Scientist: The target is a polymerase beta nucleotidyltransferase domain-containing protein.

Target sequence: MVAAIAQIIQQIVEKLESEYKPLKVILFGSFSADKSGSDSDIDLLIIKDTNERFIDRWVTVRKILSDPKRKLAIETLILTPKEINERLSGGDQFISEIIENGKELYVS

Starting minibinder sequence: SMEETLLGIKAAMKAALDYLFNKVVEAGPDIGPAEKGRLRRMIITAQAILEGSKRRLREVRAQ

The predicted pose of the binder on its target:
């Protein structure tokens, strides 16, 4: 089971690296804490330096990661380094926790 | 329970995001700037609620 989850996550990271070219991919939520409950979501913060509008990034990544045979849900949030800094400067504790405690799956 | 409520909110926001994704795909390249802006705002709102429910679930489960 752990090996199967790790393989799925590795495949996701490889698709993102080849097809999206992010600066960083950070795993957070239940799988980053090594304790997953019955709701088994893969939660990813994807940092990409891009001029794409927010909706276009989200749509693009959902298309890249689409797999009708995968039962495990993947939720993504795609922010630029500037947007990360803006959220942190505004006191966004959710982003702060992800940066401080999330598992870095990929760094370009 | 708080956990059951938060899981319900999480599930509802995931369903909303799936719906909104399908709306964007169905609209295709002909989507006008007003409709694109409206969908963007709805997506941002749903993601914020989902983020909040995930954070609260983590807090509840840490007790």
């Amino acid at each position: 089971m752990v090996a199967a989850i790790a393989q799925i996550i590795q495949q996701i990271v490889e698709k993102l690296e080849s097809e999206y070219k992010p600066l960083k991919v950070i795993l957070f939520g239940s799988f980053s804490a090594d304790k997953s409950g019955s709701d088994s979501d893969i939660d990813l913060l994807i940092i990409k330096d891009t001029n794409e509008r927010f909706i276009d990034r989200w749509v693009t990544v959902r298309k890249i990661l689409s797999d009708p045979k995968r039962k495990l849900a993947i939720e993504t949030l795609i922010l630029t380094p500037k947007e990360i800094n803006e959220r942190l400067s505004g006191g966004d504790q959710f982003i702060s926790e992800i940066i401080e405690n999330g598992k870095e799956l990929y760094v370009s | 329970s708080m956990e059951e409520t938060l899981l319900g909110i999480k599930a509802a926001m995931k369903a909303a995001l799936d719906y909104l994704f399908n709306k964007v795909v169905e609209a295709g390249p002909d989507i006008g700037p007003a409709e694109k802006g409206r969908l963007r705002r709805m997506i941002i709102t749903a993601q914020a609620i989902l983020e909040g429910s995930k954070r609260r679930l983590r807090e509840v489960r840490a007790q």

Colleague: All structures and binding changes here are computed predictions, not measurements.

Scientist: Is binding preserved with leucine in place of the binder's Ile43?

Colleague: Preserved and greatly improved, the prediction says, so this becomes the incumbent, the design to beat. Isoleucine, on the binder's second helix, rests against target Ile55 and Trp58; leucine keeps both and adds Phe54. Branching farther from the backbone probably fits this hydrophobic patch better. Binder Gln47 and Arg55 also gain contacts with target Leu77 and Gln93, respectively.

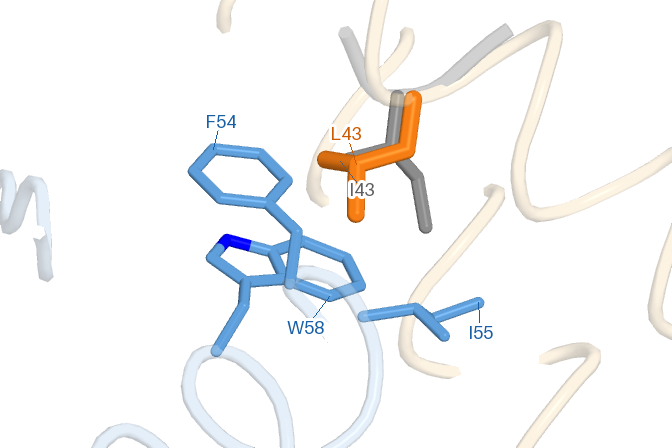
Leucine (orange) in place of Ile43 (gray), with target Phe54, Ile55 and Trp58 (blue). Throughout, dashed lines are the polar contacts of just the one model drawn; the description keeps to bonds found in a majority of the models.

Scientist: Is the variant with phenylalanine in place of Glu51 predicted to be the better binder?

Colleague: Yes, predicted better, and it carries forward. Glutamate forms a salt bridge with target Arg87 and touches Phe94, but sits near the negative Asp92. Phenylalanine keeps target Phe94 and adds Phe28, Asp43 and Glu75. Hydrophobic packing and relief from repulsion plausibly outweigh the lost bridge.

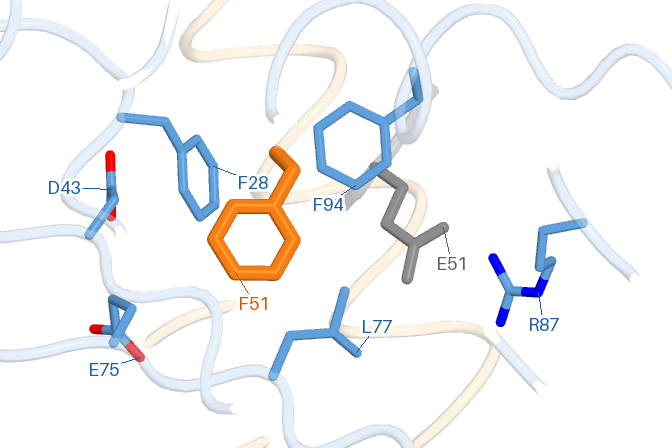
Phenylalanine in place of Glu51, with target Phe28, Asp43, Glu75, Arg87 and Phe94.

Scientist: What happens to binding with leucine in place of Phe21 and isoleucine in place of Arg40?

Colleague: Predicted binding becomes far weaker, so the incumbent stays. Its Phe21, on the first helix, lies across target Trp58, Val59, Arg62 and Lys63, while its Arg40 meets target Ile55. The variant cannot be placed reliably, leaving its contacts unknown. Losing the ring may be costly, but either mutation could be responsible.

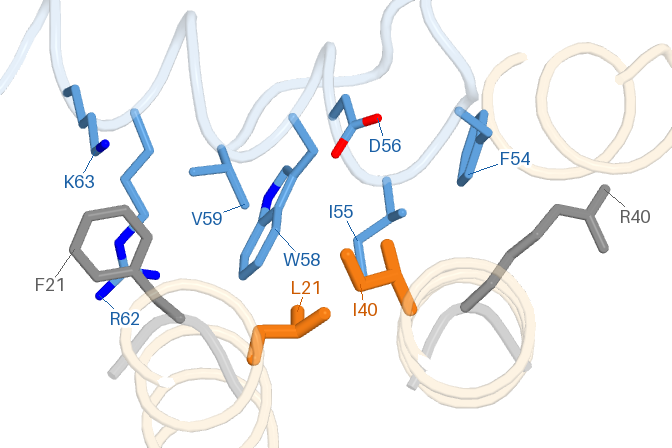
Leucine in place of Phe21 and isoleucine in place of Arg40, overlaid on the incumbent's pose, with target Ile55, Trp58, Val59, Arg62 and Lys63.

Scientist: With isoleucine in place of Lys10, does the binder become less sticky?

Colleague: No, it is predicted to be about equally sticky, and Lys10 stays. The lysine only grazes target Asp39 and Asp41, and isoleucine makes no lasting contact, so there seems little to lose.

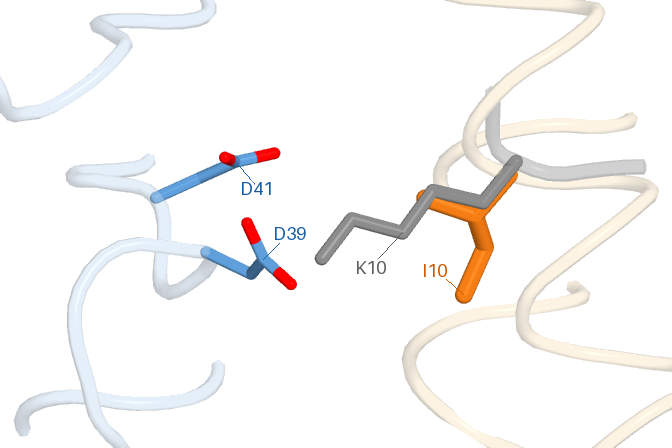
Isoleucine in place of Lys10, with target Asp39 and Asp41.

Scientist: Rate phenylalanine in place of Leu43: helps, hurts, or neutral?

Colleague: It hurts predicted binding, so leucine remains. The ring meets the same target residues, Phe54, Ile55 and Trp58, but binder Leu20 loses target Trp58, and binder Val24 and Lys36 lose target Ile55. Despite some gains elsewhere, the extra bulk may push neighboring side chains off this patch.

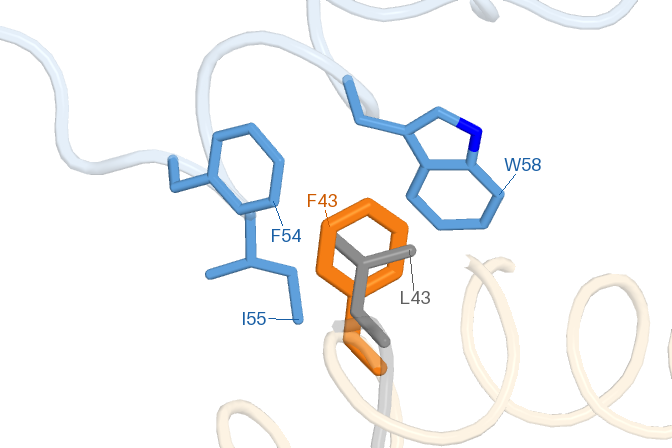
Phenylalanine in place of Leu43, with target Phe54, Ile55 and Trp58.

Scientist: Is binding preserved with serine in place of Ala12?

Colleague: Yes, essentially preserved in the prediction, and the incumbent stands. Neither side chain at this first-helix position holds a contact with the target.

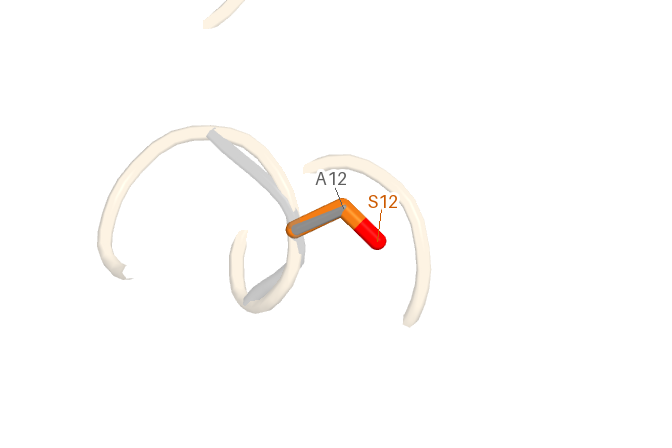
Serine in place of Ala12, with no target residue near enough to draw.

Scientist: Does serine in place of the binder's Arg58 make a better binder?

Colleague: No, it is predicted comparable, so arginine stays. Arginine leans on target Gly29, whereas serine just brushes target Lys35. This contact near the second helix's end apparently contributes little.

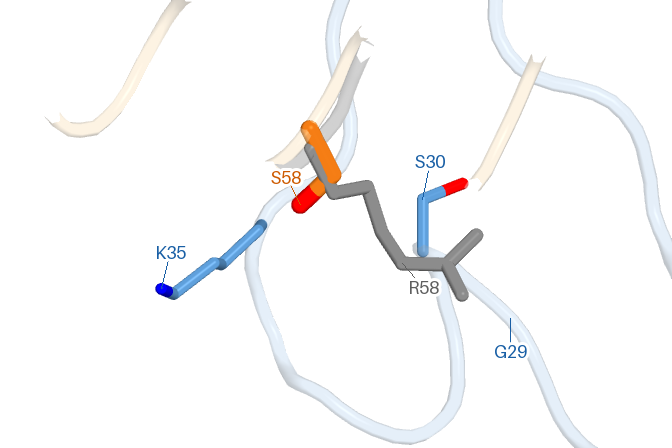
Serine in place of Arg58, with target Gly29, Ser30 and Lys35.

Scientist: What consequence does isoleucine in place of Leu20 have, together with glutamate in place of Arg40?

Colleague: Predicted binding becomes stronger, and both mutations join the incumbent. Binder position 20 touches target Trp58 either way. Where arginine only rests on target Ile55, glutamate forms a salt bridge with target Arg53, lies against Phe54 and Ile55, and hydrogen-bonds to their backbone. Binder Lys36 also reaches target Arg53. A carboxylate suits the exposed backbone amides at the start of a helix, which may explain the gain, though this trial isolates neither mutation.

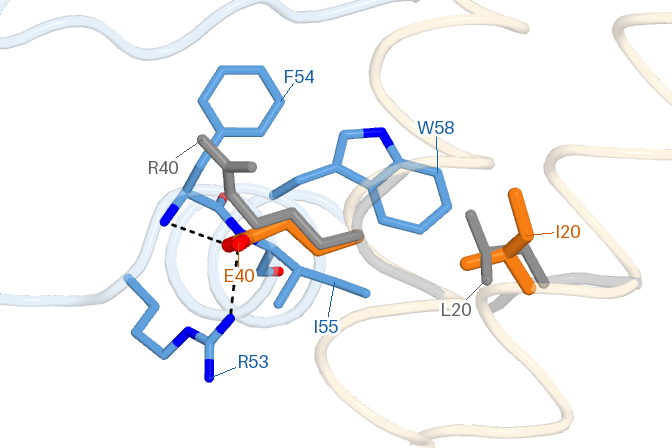
Glutamate in place of Arg40 and isoleucine in place of Leu20, with target Arg53, Phe54, Ile55 and Trp58.

Scientist: Does methionine in place of Gln47 make the binder less sticky?

Colleague: No, its predicted grip is about the same, and Gln47 remains. Glutamine hydrogen-bonds to the backbone of target Thr76; methionine instead nestles against target Phe54, Trp58 and Leu77. The exchange of a polar bond for nonpolar packing looks roughly even.

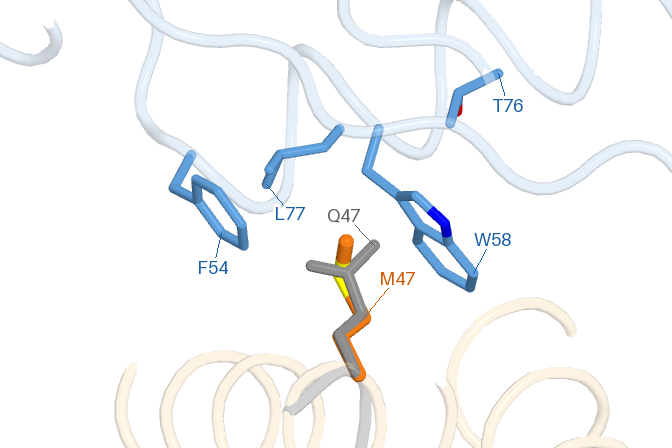
Methionine in place of Gln47, with target Phe54, Trp58, Thr76 and Leu77.

Scientist: How would you rate histidine in place of both Phe21 and Leu50?

Colleague: Neutral in the prediction, so neither is kept. Binder His21 retains target Trp58, Val59 and Arg62, loses Lys63, and adds a hydrogen bond to Arg62. His50, like leucine, touches target Glu75. Elsewhere, binder Lys14 loses its bridge to target Asp41, and binder Glu40 its packing against target Phe54. A smaller, polar ring seems able to do much of phenylalanine's job.

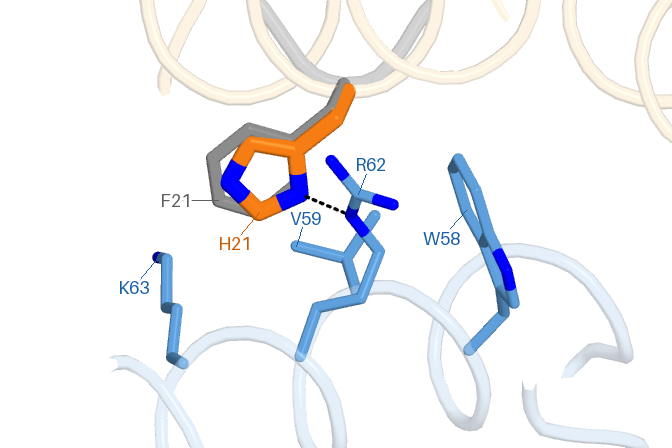
Histidine in place of Phe21, with target Trp58, Val59, Arg62 and Lys63.

Scientist: Does binding hold up with tyrosine in place of Phe21?

Colleague: Yes, modelled binding is essentially preserved, and phenylalanine stays. Both rings cover target Trp58, Val59, Arg62 and Lys63, and the added hydroxyl brings no evident benefit.

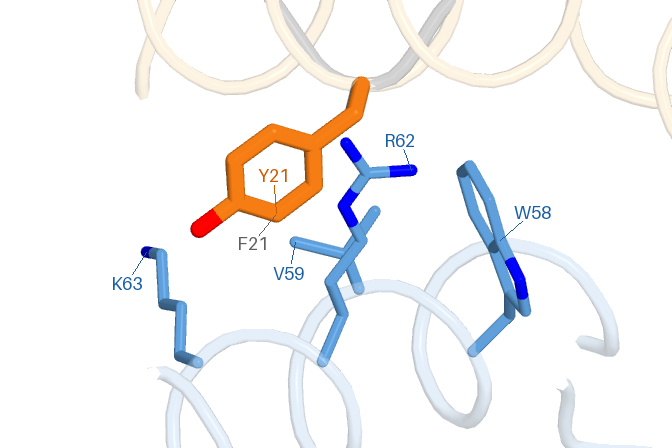
Tyrosine in place of Phe21, with target Trp58, Val59, Arg62 and Lys63.

Scientist: On the present incumbent, is serine in place of Arg58 predicted to be better?

Colleague: No, predicted comparable again, and it is set aside. Arginine now touches both Gly29 and Ser30 of the target, while serine only skims target Lys35. Even this broader contact appears dispensable.

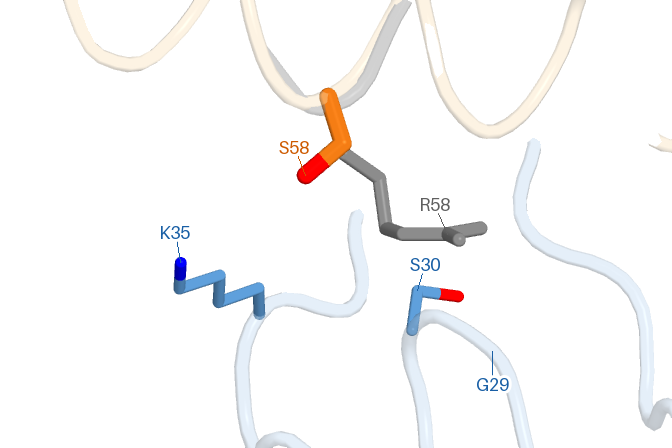
Serine in place of Arg58, with target Gly29, Ser30 and Lys35.

Scientist: What does glutamate in place of Gly37 do to binding?

Colleague: Predicted binding is about unchanged, so glycine stays. Both residues sit at the edge of contact with target Arg53. An opposite charge nearby does not guarantee a salt bridge, and none appears.

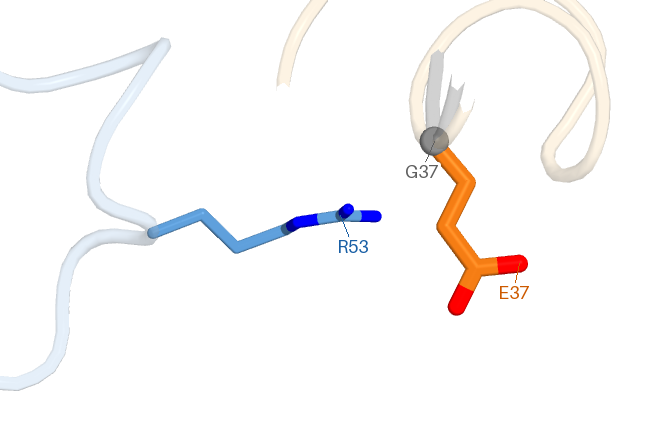
Glutamate in place of Gly37, with target Arg53.

Scientist: Is the binder less sticky with serine in place of its Ala62?

Colleague: No, it is expected to stick about as well, and alanine remains. At this tip of the second helix, neither residue consistently engages the target.

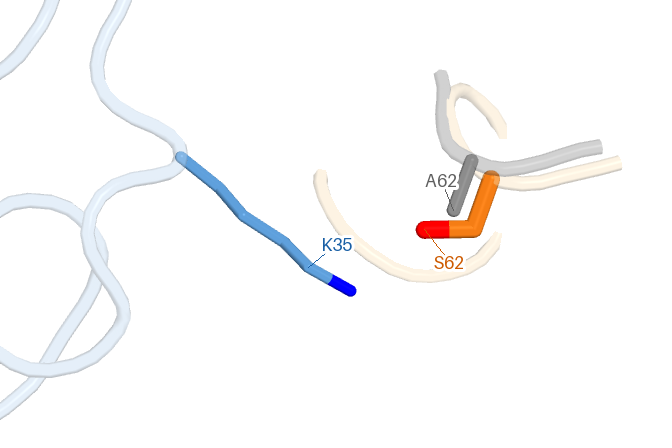
Serine in place of Ala62, with target Lys35.

Scientist: Does lysine in place of Leu7 help, hurt, or neither?

Colleague: Neither, by prediction, so the incumbent holds. Lysine could in principle pair with target Asp39, but from this spot early in the first helix it scarcely reaches it, just like leucine.

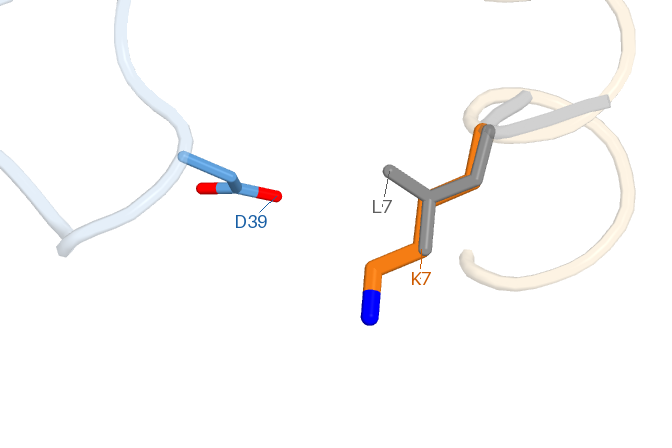
Lysine in place of Leu7, with target Asp39.

Scientist: Is binding preserved with lysine in place of Leu17 and serine in place of Leu43?

Colleague: No, predicted binding is reduced, and both are dropped. Lys17 keeps leucine's contact with target Trp58 and adds a salt bridge to target Glu75. Ser43, however, loses target Trp58 and only grazes Phe54 and Ile55, while binder Ile20 also comes off that tryptophan. Uncovering the hydrophobic patch is the likelier cause, although the mutations are not tested separately.

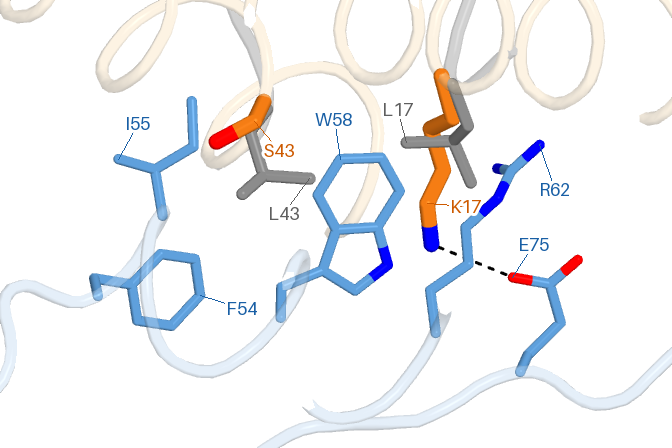
Lysine in place of Leu17 and serine in place of Leu43, with target Phe54, Ile55, Trp58, Arg62 and Glu75.

Scientist: Does isoleucine in place of Lys10 make this incumbent a better binder?

Colleague: No, predicted comparable, so lysine is retained. Here it hydrogen-bonds to the backbone of target Asp39. Isoleucine finds no stable partner, and binder Arg61 loses its salt bridge to that aspartate, suggesting these links to the target's loop matter little.

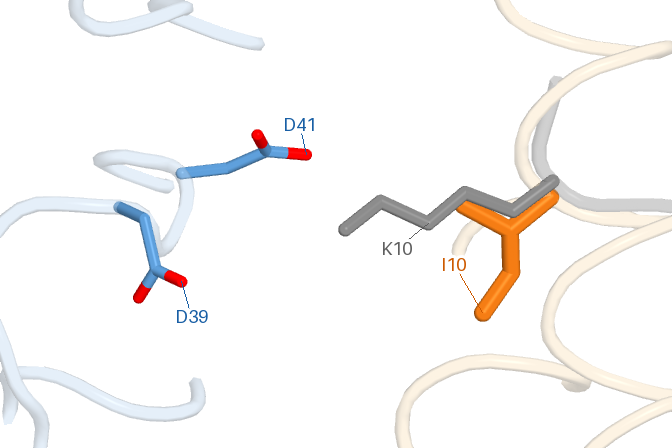
Isoleucine in place of Lys10, with target Asp39 and Asp41.

Scientist: What follows from phenylalanine in place of Leu50 plus tryptophan in place of Phe51?

Colleague: Computed binding stays about level, and neither carries forward. Binder position 50 still touches target Glu75. Trp51 keeps phenylalanine's partners, adds target Thr76 and Leu77, and hydrogen-bonds to target Asp43. Meanwhile binder Lys14 loses its bridge to target Asp41, and binder Arg58 leaves target Gly29 and Ser30. The changes may cancel, or the extra contacts may simply add little.

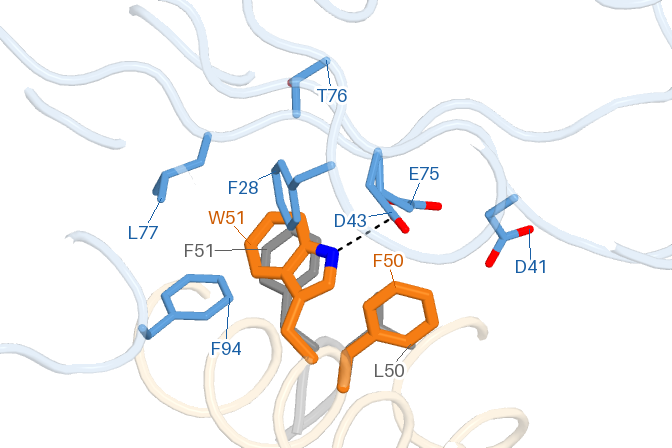
Tryptophan in place of Phe51 and phenylalanine in place of Leu50, with target Phe28, Asp43, Glu75, Thr76, Leu77 and Phe94.

Scientist: With leucine in place of Phe51, does the binder become less sticky?

Colleague: No, about equally sticky as modelled, and Phe51 stays. Leucine gives up target Asp43 and Glu75 but keeps Phe28 and Phe94. That suggests hydrophobic contact with those two rings is what counts, and the binder needs no ring of its own here.

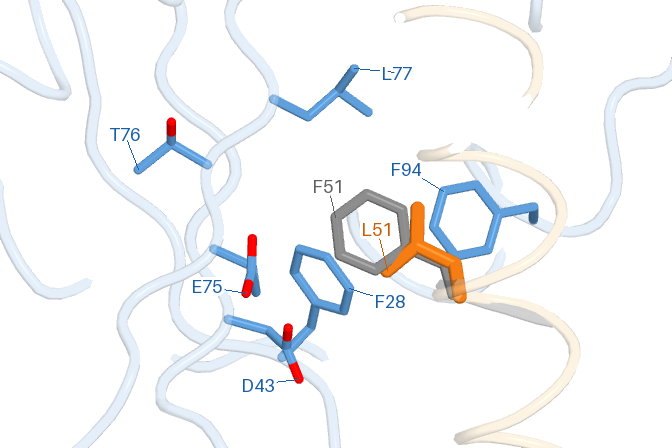
Leucine in place of Phe51, with target Phe28, Asp43, Glu75 and Phe94.

Scientist: Which design is best overall?

Colleague: The incumbent with isoleucine in place of Leu20, glutamate in place of Arg40, leucine in place of Ile43 and phenylalanine in place of Glu51. It is predicted to bind far better than the start.

Its sequence: SMEETLLGIKAAMKAALDYIFNKVVEAGPDIGPAEKGRLERMLITAQAILFGSKRRLREVRAQ

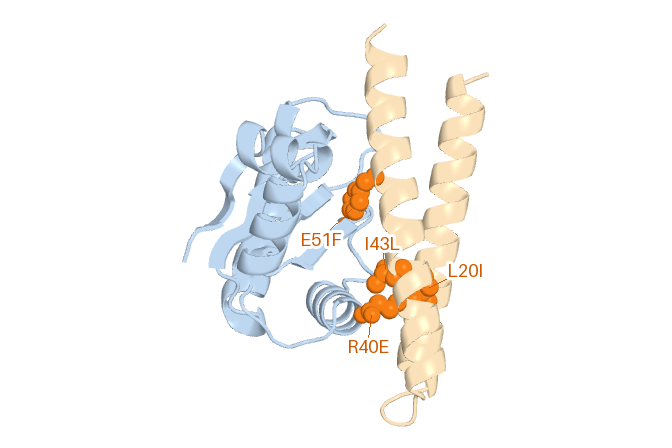
The final complex, with the target pale blue, the binder pale orange and side chains that differ from the start as orange spheres.

Scientist: So what does this target want from a binder?

Colleague: The predictions favor covering two hydrophobic patches. Target Phe54, Ile55 and Trp58 are best served by leucine at binder position 43, surrounded by binder Leu17, Ile20, Val24 and Ile44. Target Phe28 and Phe94 favor a hydrophobic residue at position 51, where phenylalanine and leucine do similarly, as does tryptophan alongside Phe50.

Beside the first patch, they favor a flat ring at binder position 21 and glutamate at 40, facing target Arg53 and the adjoining backbone, though both preferences rest on paired mutations. Position 47 accepts glutamine or methionine, and the mutations tried at 7, 10, 12, 37, 58 and 62 make little difference.

The predictions argue against glutamate at 51, isoleucine or a bulky ring at 43, probably a small polar residue there too, and above all the combination of leucine at 21 with isoleucine at 40.